Antibody mutations against thiosulfate sulfurtransferase GlpE

The target is thiosulfate sulfurtransferase GlpE from a Marinimicrobia bacterium, possibly one domain of it: MEASGFKRISCDRAREIIKSIPNLTIVDIRDRESFELNHIPGSIHLDNQNIEMVLNNTKKDLPMLIYCYHGNSSQGAAKYFVENGFKEVYSMDGGYTKYSSYM

The starting antibody Fv, with heavy (HC) and light (LC) chains each numbered sequentially, is: VH: EVQLVQSGRGLVRPGGSLRLSCAASGFTFSKHDMSWVRQGPGMGLEWVSTISRGGNFTYYVDSVKGRFTISRDNSKDTLFLHMTSLRAEDTAVYYCAKVALSVDFEYYFDSWGQGTLVTVSS VL: DIVMTQSPSTLSASVGDRVTITCRASQSIDDDLAWYQQKPGKAPKLLMYKASTLQTGVPSRFSGSGSGTEFTLTISSLQTDDFATYYCQKDDGTKFTFGPGTKVEIK

Here is the predicted structure of the unmutated complex.
């Protein structure tokens, strides 16, 4: 009965899809300073200034991976994108903090 | 001014059905997710269900899945909760609530209806 | 998955007292926390969101702080209008979870 529209995935699963899906849109919703210091290669930074452009210019049939610091806010963002017509949206559990912990 | 006016108060036997409604005004209803939150006698608040602004996505607390159906009519600015297979533990005041979204994608309830008492009793 | 707790469950205080209420999450929720006030027989009222951002119309004697797992709501000088039950709440993108509440009573 529950229809979330997005899926939570582990960092390990996220690494798999980053490698295997060349048209994956990767979205970083952390602050700009954190993004500029280090981020998942190929990710775009999302903020209030560019969110409308991202909604309008990103193909909604292609998969999207969203991450934040710890995996909390990325779930809210994932819900938002699904409700705006994105068909396949992932939120990364543990966020960049966990993802980067074995770099 | 945001207003959420509820109706549908009821006394229902176990196993029975009831439909709650919540009429919205003072905001663009179709641009906001909407929720039901309940409070049993002497109890705290419990989230029950949420429906997305377009009506395409619904979310439920585990205890009501398969028994409750949230819906909305954006042409009439009205939110509904259809409750079936009601149990004694469903006895509560049911509030409708307007969901707000922060710039950091955080959801919270910025406006609440007056509450509707639902009593499930023999 | 995330459990929210509040302390104390009940607090007795006098007008003019400084009151502090704590909400704890079992895992980090960053600053994704809202506070609500509820008086007997009334609907809840939003006080603040994002842990510390006051809702429009909420008196400045209310303040919030915290991030991660521990959050506080402070009333700097308690007024008669402030005797109520206070709830914290977080969202996880699909579900909402409330704390069990803290009742502030007249001493």
């Amino acid at each position: 009965m529950e229809a979330s529209g997005f899926k939570r995935i582990s960092c390990d699963r996220a690494r798999e899809i980053i490698k295997s899906i060349p048209n994956l849109t990767i979205v970083d919703i952390r602050d700009r300073e954190s993004f500029e210091l280090n981020h998942i290669p190929g990710s775009i930074h999302l903020d209030n200034q560019n969110i409308e452009m991202v909604l309008n210019n990103t193909k909604k049939d292609l998969p999207m991976l969203i991450y934040c610091y710890h995996g909390n806010s990325s779930q809210g963002a994932a819900k938002y994108f699904v409700e705006n017509g994105f068909k396949e949206v992932y939120s990364m559990d543990g966020g960049y903090t966990k993802y980067s912990s074995y770099m | 001014e945001v207003q959420l006016v509820q109706s549908g108060r009821g006394l229902v036997r176990p196993g029975g059905s009831l439909r709650l409604s919540c009429a919205a005004s003072g905001f663009t209803f179709s641009k906001h997710d909407m929720s039901w939150v309940r409070q049993g006698p002497g109890m705290g608040l419990e989230w029950v269900s949420t429906i997305s602004r377009g009506g395409n996505f619904t979310y439920y607390v585990d205890s009501v899945k398969g028994r409750f159906t949230i819906s909305r009519d954006n042409s009439k600015d009205t939110l509904f909760l259809h409750m079936t297979s009601l149990r004694a533990e469903d006895t509560a005041v049911y509030y409708c609530a307007k969901v707000a979204l922060s710039v950091d994608f955080e959801y919270y309830f910025d406006s609440w209806g007056q509450g509707t008492l639902v009593t499930v009793s023999s | 998955d995330i459990v929210m707790t509040q302390s104390p469950s009940t607090l007795s205080a006098s007008v003019g007292d400084r009151v502090t209420i704590t909400c704890r999450a079992s895992q980090s929720i960053d600053d994704d926390l809202a506070w609500y006030q509820q008086k007997p027989g009334k609907a809840p009222k939003l006080l603040m969101y994002k842990a510390s951002t006051l809702q429009t119309g909420v008196p400045s004697r209310f303040s919030g702080s915290g991030s991660g797992t521990e959050f506080t709501l402070t009333i700097s000088s308690l007024q008669t209008d402030d005797f109520a039950t206070y709830y914290c709440q977080k969202d996880d993108g699909t579900k909402f979870t409330f704390g069990p509440g803290t009742k502030v009573e007249i001493k």

All structures and binding effects here are computed predictions, not experimental measurements.

Problem: What does HC D33N, in CDR-H1, do to the starting design?

Solution: It is predicted to impair binding. HC Asp33 forms a salt bridge with target Lys79 but lies near the like charge of target Glu83. Neutral asparagine hydrogen-bonds to Glu83 and gives up the bridge. HC Arg53 also trades its salt bridge with Glu83 for a hydrogen bond to target Asn84, and LC Asp30 loses target His70. These losses probably outweigh the relief from repulsion, and the starting design remains the current lead.

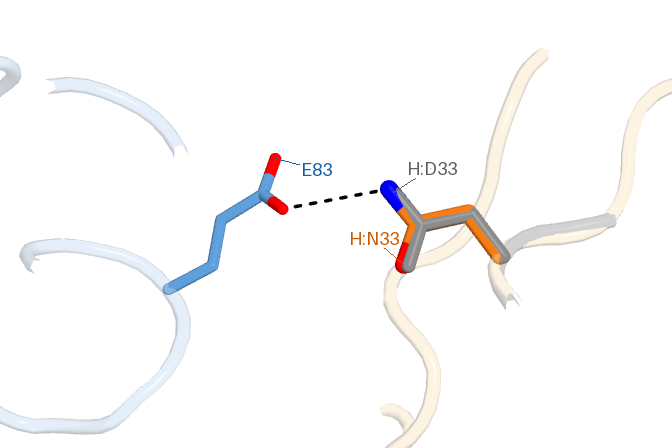
HC D33N near target Glu83, with the old binder laid onto the new pose, the old side chain gray, the new one orange and the target blue. Each close-up shows one of several predicted models, with close polar atoms joined by dashes; the text counts only contacts that most of the models share.

Problem: How does a candidate with HC V103Q and HC Y107L, both in CDR-H3, fare?

Solution: The modelled interaction gets much weaker. In the current lead, HC Val103 rests against target Asn48, while HC Tyr107 lies on target Gly76 and Lys79 and hydrogen-bonds to the Gly76 backbone. The candidate has no reliable pose, so its contacts are unknown. Neither mutation is kept.

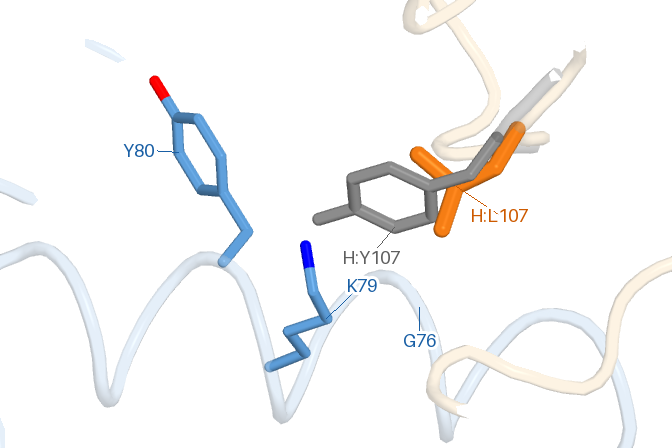
HC Y107L with target Gly76, Lys79 and Tyr80.

Problem: What happens with HC Y107L alone?

Solution: This is predicted to impair binding greatly, again without a dependable pose, so the leucine suffices for a large loss. It has neither a flat ring nor a hydrogen-bond donor in its side chain, and plausibly fits poorly where the tiny target Gly76 exposes the helix backbone. HC Tyr107 stays.

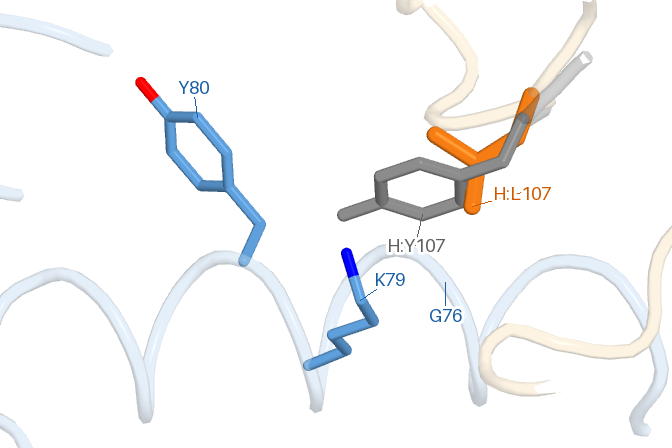
HC Y107L beside target Gly76, Lys79 and Tyr80.

Problem: What comes of pairing HC L101Y in CDR-H3 with LC I29Q in CDR-L1?

Solution: The modelled interaction becomes far weaker. HC Tyr101 sits against target Tyr80, as the leucine does. LC Gln29 packs against and hydrogen-bonds to target Asn72, which the isoleucine only grazes, but LC Ser28 loses its backbone hydrogen bond to that residue. The contacts do not explain so large a drop, and both mutations are discarded.

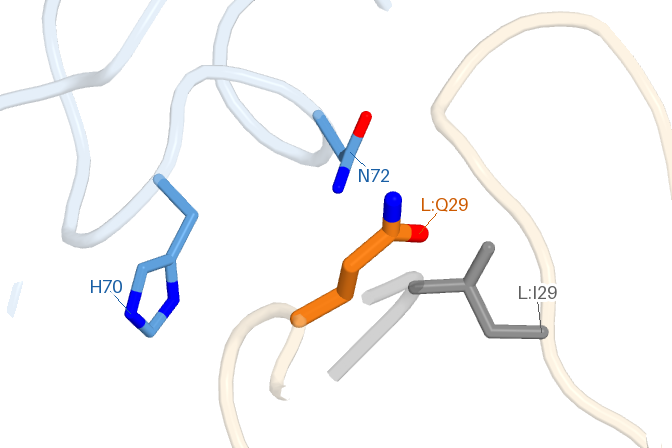
LC I29Q with target His70 and Asn72.

Problem: How does HC Y107F, which removes only a hydroxyl, compare with the current lead?

Solution: It is predicted to impair binding. The ring still covers target Gly76 and Lys79, but the hydrogen bond to the Gly76 backbone disappears. Since phenylalanine costs less than leucine, the ring and the donor each appear to contribute. The tyrosine is retained.

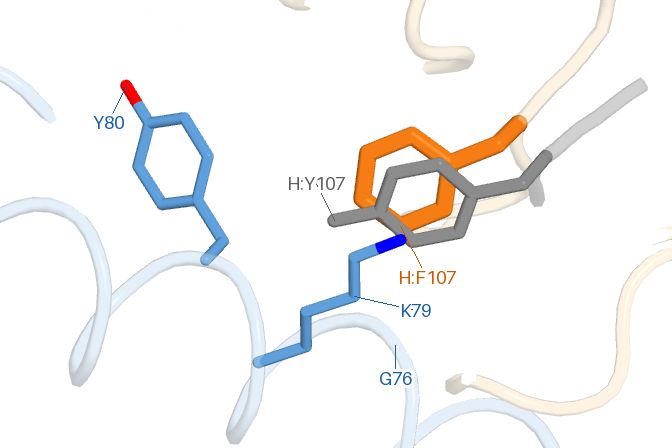
HC Y107F with target Gly76, Lys79 and Tyr80.

Problem: What is the effect of HC G54N in CDR-H2?

Solution: Predicted binding is essentially unchanged. HC Gly54 has no stable contact with the target, and asparagine merely brushes target Glu83, apparently too lightly to matter. The mutation is not adopted.

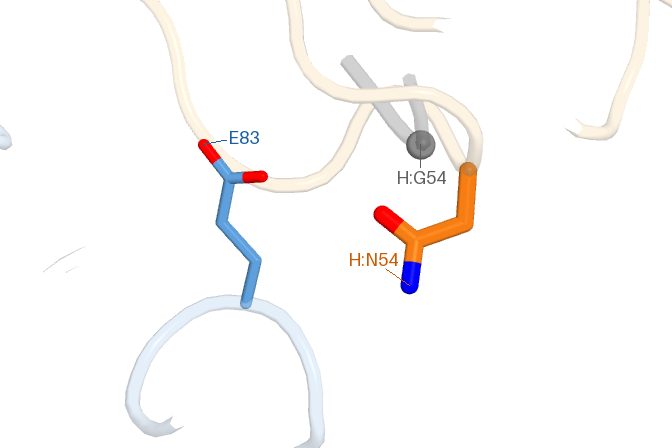
HC G54N near target Glu83.

Problem: How do HC Y59L in CDR-H2 and LC D30S in CDR-L1 act together?

Solution: They are predicted to impair binding severely, and no trustworthy pose emerges. In the current lead, HC Tyr59 lies against target Ser4 and Lys79 and hydrogen-bonds to the Ser4 backbone and to Glu83. LC Asp30 touches and hydrogen-bonds to target His70. Leucine cannot make those side-chain bonds and serine has less reach, so either could be responsible. Both are dropped.

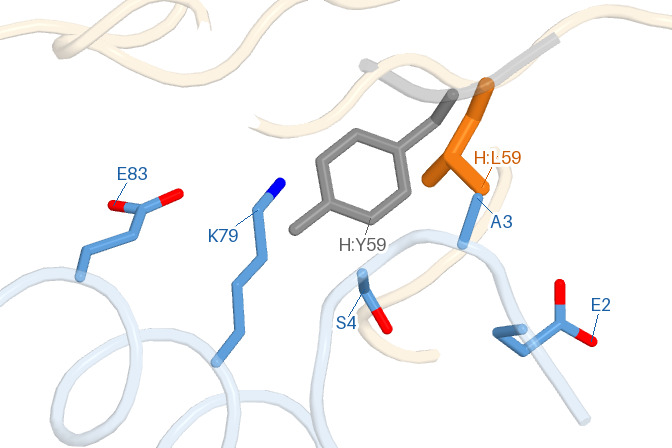
HC Y59L with target Glu2, Ala3, Ser4, Lys79 and Glu83.

Problem: What follows from HC S52Q in CDR-H2 together with HC F105W in CDR-H3?

Solution: The modelled interaction gets weaker. HC Gln52 leans on target Glu83, as the serine does. HC Phe105 occupies a largely hydrophobic patch of target Leu46, Ile51, Gly76, Ala77 and Tyr80, where tryptophan gains Ile29 but loses Gly76. LC Asp32 picks up hydrogen bonds to target Asn72 and Ser73, while LC Ser28 loses its bond to Asn72. Extra bulk at either site may shift the fit, and neither mutation is kept.

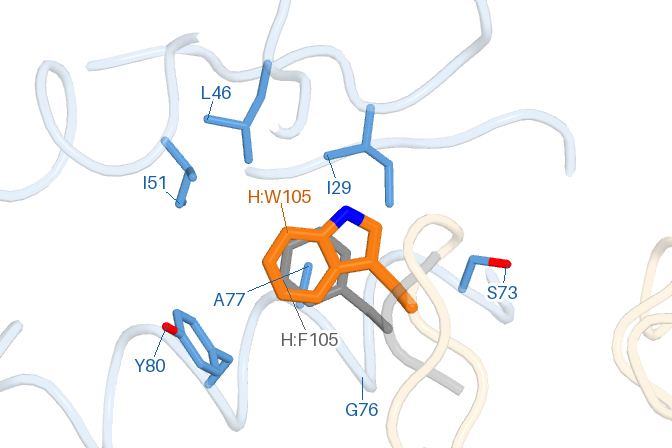
HC F105W among target Ile29, Leu46, Ile51, Ser73, Gly76, Ala77 and Tyr80.

Problem: What if HC G54N is combined with LC K95S in CDR-L3?

Solution: The modelled interaction stays about the same. HC Asn54 again just grazes target Glu83, and neither lysine nor serine at LC position 95 engages the target steadily. Both sites seem peripheral, and the current lead stands.

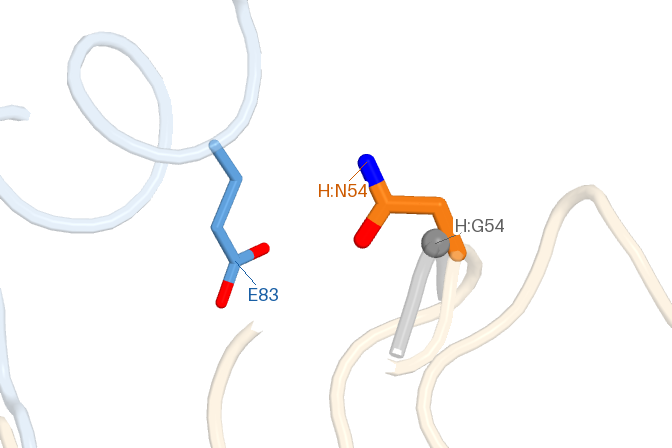
HC G54N beside target Glu83.

Problem: How does a candidate carrying HC R53Y in CDR-H2 and HC Y107S fare?

Solution: It is predicted to impair binding. HC Tyr53 replaces the salt bridge to target Glu83 with packing and hydrogen bonds to the Glu83 backbone and Asn84. The short HC Ser107 loses steady contact with the target, abandoning Gly76 and Lys79. That loss fits the earlier results at this position, though the mutations are not separated here. Neither is carried forward.

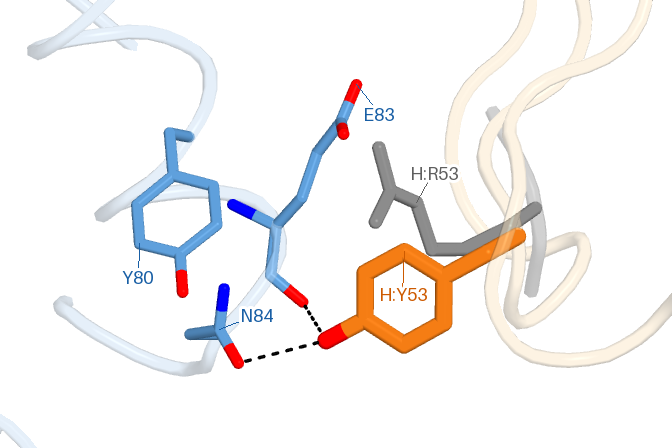
HC R53Y with target Tyr80, Glu83 and Asn84.

Problem: What does HC Y107D do?

Solution: The modelled interaction gets far weaker, with no credible pose. Aspartate might seem a partner for target Lys79, but it removes the ring and cannot donate a hydrogen bond to the Gly76 backbone. Burying its charge there is probably costly too. HC Tyr107 remains.

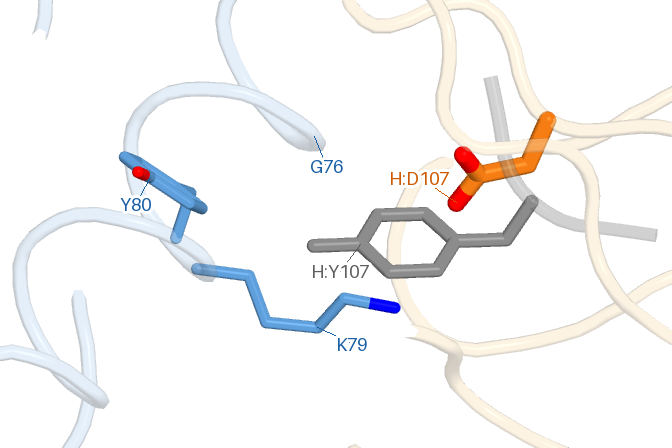
HC Y107D with target Gly76, Lys79 and Tyr80.

Problem: What results from HC R53K and HC F57Y, both in CDR-H2?

Solution: The pair is predicted to improve binding. HC Lys53 gives up the salt bridge to target Glu83 and only skims Asn84. HC Tyr57 keeps the phenylalanine's packing on target Gly5, Val82 and Glu83, and LC Asp32 gains a hydrogen bond to target Ser73. These contacts do not clearly account for the gain, and neither mutation can be credited alone. This candidate becomes the current lead.

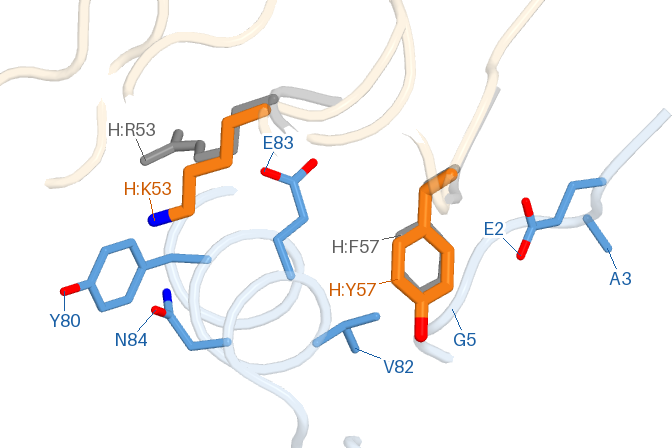
HC F57Y and HC R53K with target Glu2, Ala3, Gly5, Tyr80, Val82, Glu83 and Asn84.

Problem: What do HC V103S and HC Y107W do to this lead?

Solution: The modelled interaction gets stronger. Valine and serine at HC position 103 both lie at the margin of target Asn48. HC Tyr107 in this lead covers target Gly76 and Lys79 but lacks its earlier hydrogen bond. Tryptophan restores the bond to the Gly76 backbone and extends the packing to Tyr80, while HC Lys53 gains a hydrogen bond to target Asn84. A broader ring with an NH donor plausibly suits this surface, although the serine may contribute. Both mutations join the current lead.

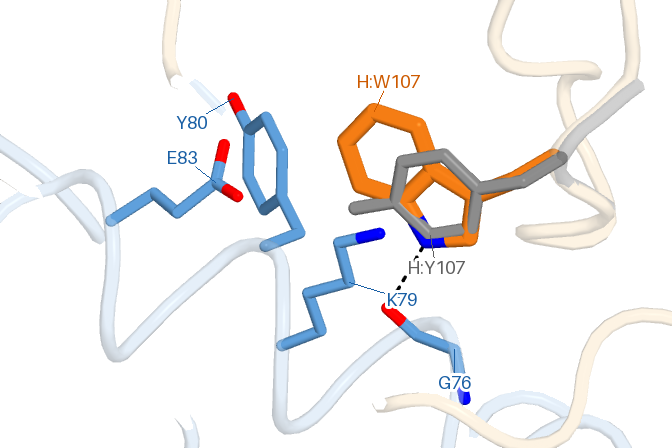
HC Y107W with target Gly76, Lys79, Tyr80 and Glu83.

Problem: How does LC D32Q in CDR-L1 affect the current lead?

Solution: It is predicted to improve binding. LC Asp32 now makes only glancing contact with target Asn72 and Ser73, whereas glutamine settles against Ser73. A longer, neutral side chain probably reaches this polar helix surface without the cost of stripping water from a charge. The current lead takes on this mutation.

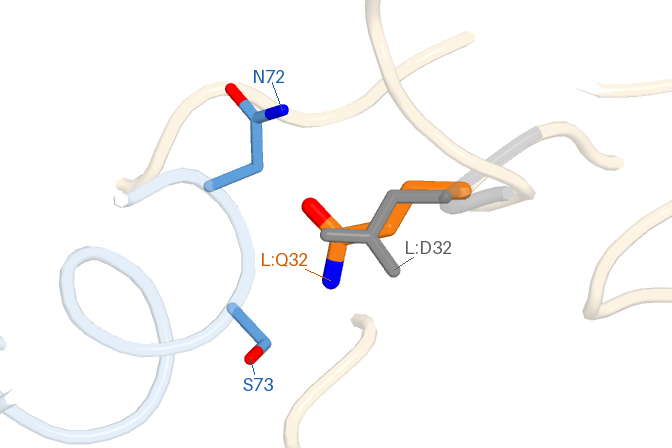
LC D32Q with target Asn72 and Ser73.

Problem: What happens when HC S52H is paired with LC S28H in CDR-L1?

Solution: The modelled interaction gets much weaker. HC His52 keeps the contact with target Glu83 and adds a hydrogen bond to its backbone. Where LC Ser28 only brushes target Asn72, histidine bonds to it through its own backbone and rests on His70. HC Asp33 also regains its salt bridge with target Lys79. However, HC Lys53 loses its bond to target Asn84, HC Tyr57 loses a bond it has by now formed to the target Val82 backbone, and LC Asp30 no longer packs against Asn72. The larger side chains may displace useful neighbors, and both are set aside.

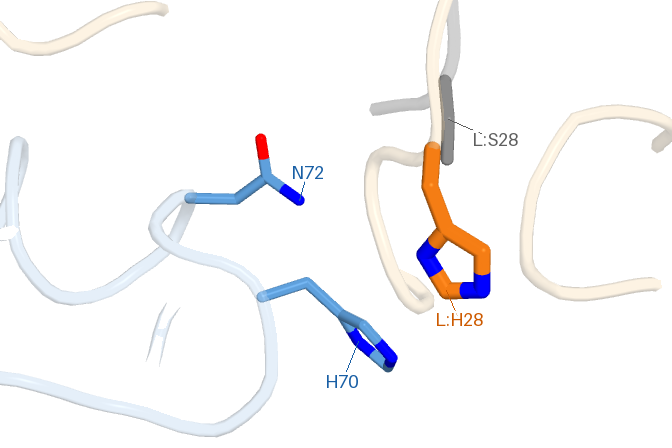
LC S28H with target His70 and Asn72.

Problem: How does a candidate with HC S103I and LC Q32D fare?

Solution: It is predicted to impair binding sharply and yields no reliable pose. The reversion removes the glutamine that rests on target Ser73, while isoleucine adds bulk where HC Ser103 skims target Asn48. Earlier leads hold a pose with LC Asp32, so the isoleucine may share the blame, though it is not tested alone. Neither mutation is kept.

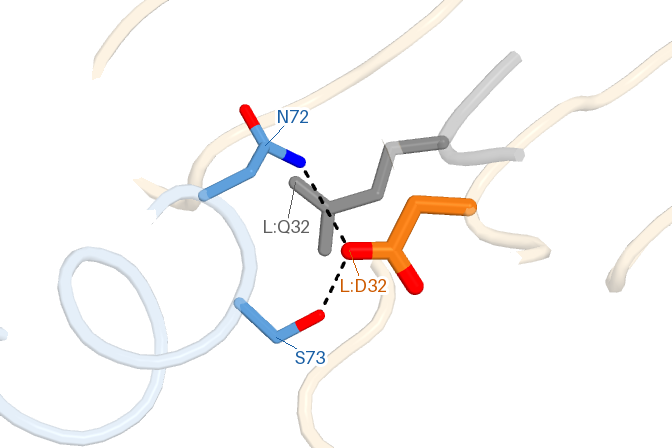
LC Q32D with target Asn72 and Ser73.

Problem: What is the effect of HC T58M in CDR-H2?

Solution: The modelled interaction hardly changes. Threonine lightly touches target Glu2 and Ala3, and methionine grazes only Glu2. This edge of the site seems to offer a hydrophobic side chain little, so HC Thr58 stays.

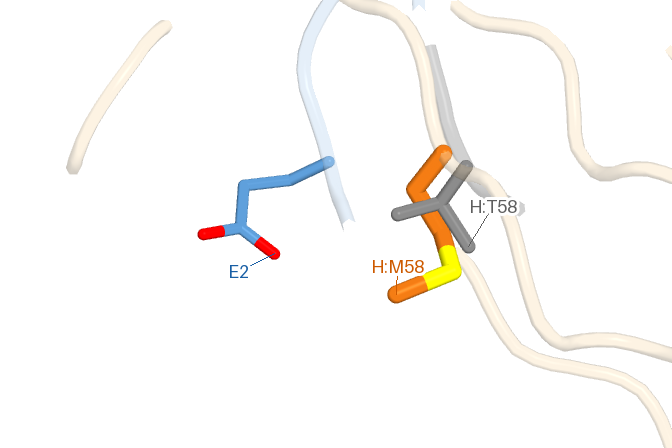
HC T58M near target Glu2.

Problem: What does LC S28D do?

Solution: Predicted binding is about level with the current lead. The serine's faint contact with target Asn72 becomes a hydrogen bond from the aspartate's backbone. That bond does not use the new side chain and brings no evident gain, so the mutation is not adopted.

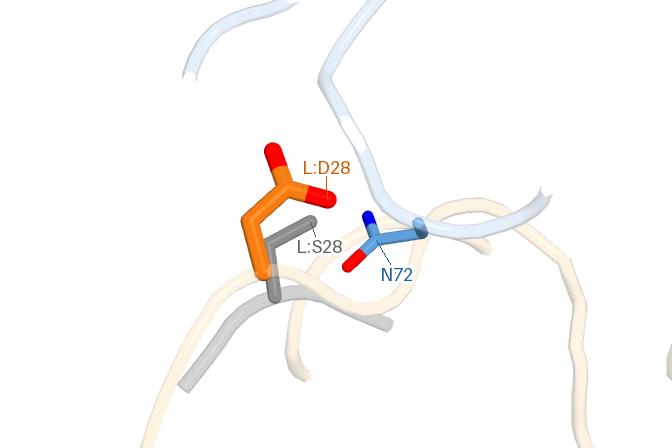
LC S28D near target Asn72.

The best design overall carries HC R53K, F57Y, V103S and Y107W with LC D32Q. It has a confidently modelled interface and is predicted to bind far better than the starting design. Its sequence is: VH: EVQLVQSGRGLVRPGGSLRLSCAASGFTFSKHDMSWVRQGPGMGLEWVSTISKGGNYTYYVDSVKGRFTISRDNSKDTLFLHMTSLRAEDTAVYYCAKVALSSDFEWYFDSWGQGTLVTVSS VL: DIVMTQSPSTLSASVGDRVTITCRASQSIDDQLAWYQQKPGKAPKLLMYKASTLQTGVPSRFSGSGSGTEFTLTISSLQTDDFATYYCQKDDGTKFTFGPGTKVEIK

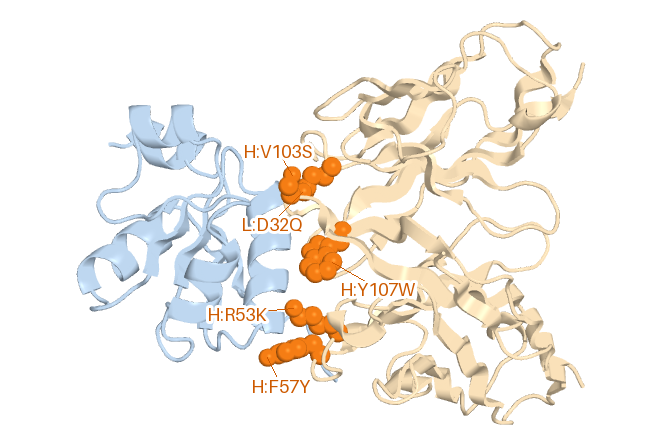
The whole final complex, with the target pale blue, the binder pale orange and the side chains that differ from the start as orange spheres.

Against this target, the predictions favor aromatic side chains along the helix bearing Gly76, Lys79, Tyr80 and Glu83. HC position 107 does best with a ring that can donate a hydrogen bond to the target Gly76 backbone, as tyrosine or tryptophan can. HC Phe105 fills the neighboring hydrophobic patch, and HC Leu101 meets target Tyr80. In CDR-H2, the favored arrangement has Tyr59 bonded to target Glu83, Tyr57 to the target Val82 backbone and Lys53 to target Asn84. On the light chain, it has Asp30 bonded to target His70 and Asn72, a neutral Gln32 against target Ser73, and Thr94 against target Ser4 and Phe6.

The predictions disfavor leucine, aspartate or phenylalanine at HC position 107, and asparagine in place of HC Asp33. Larger side chains at HC positions 52 and 103 and the removal of HC Tyr59 also accompany losses, though only in paired mutations. The changes tried at HC positions 54 and 58 and LC position 95 offer little, and a new hydrogen bond alone does not assure stronger predicted binding.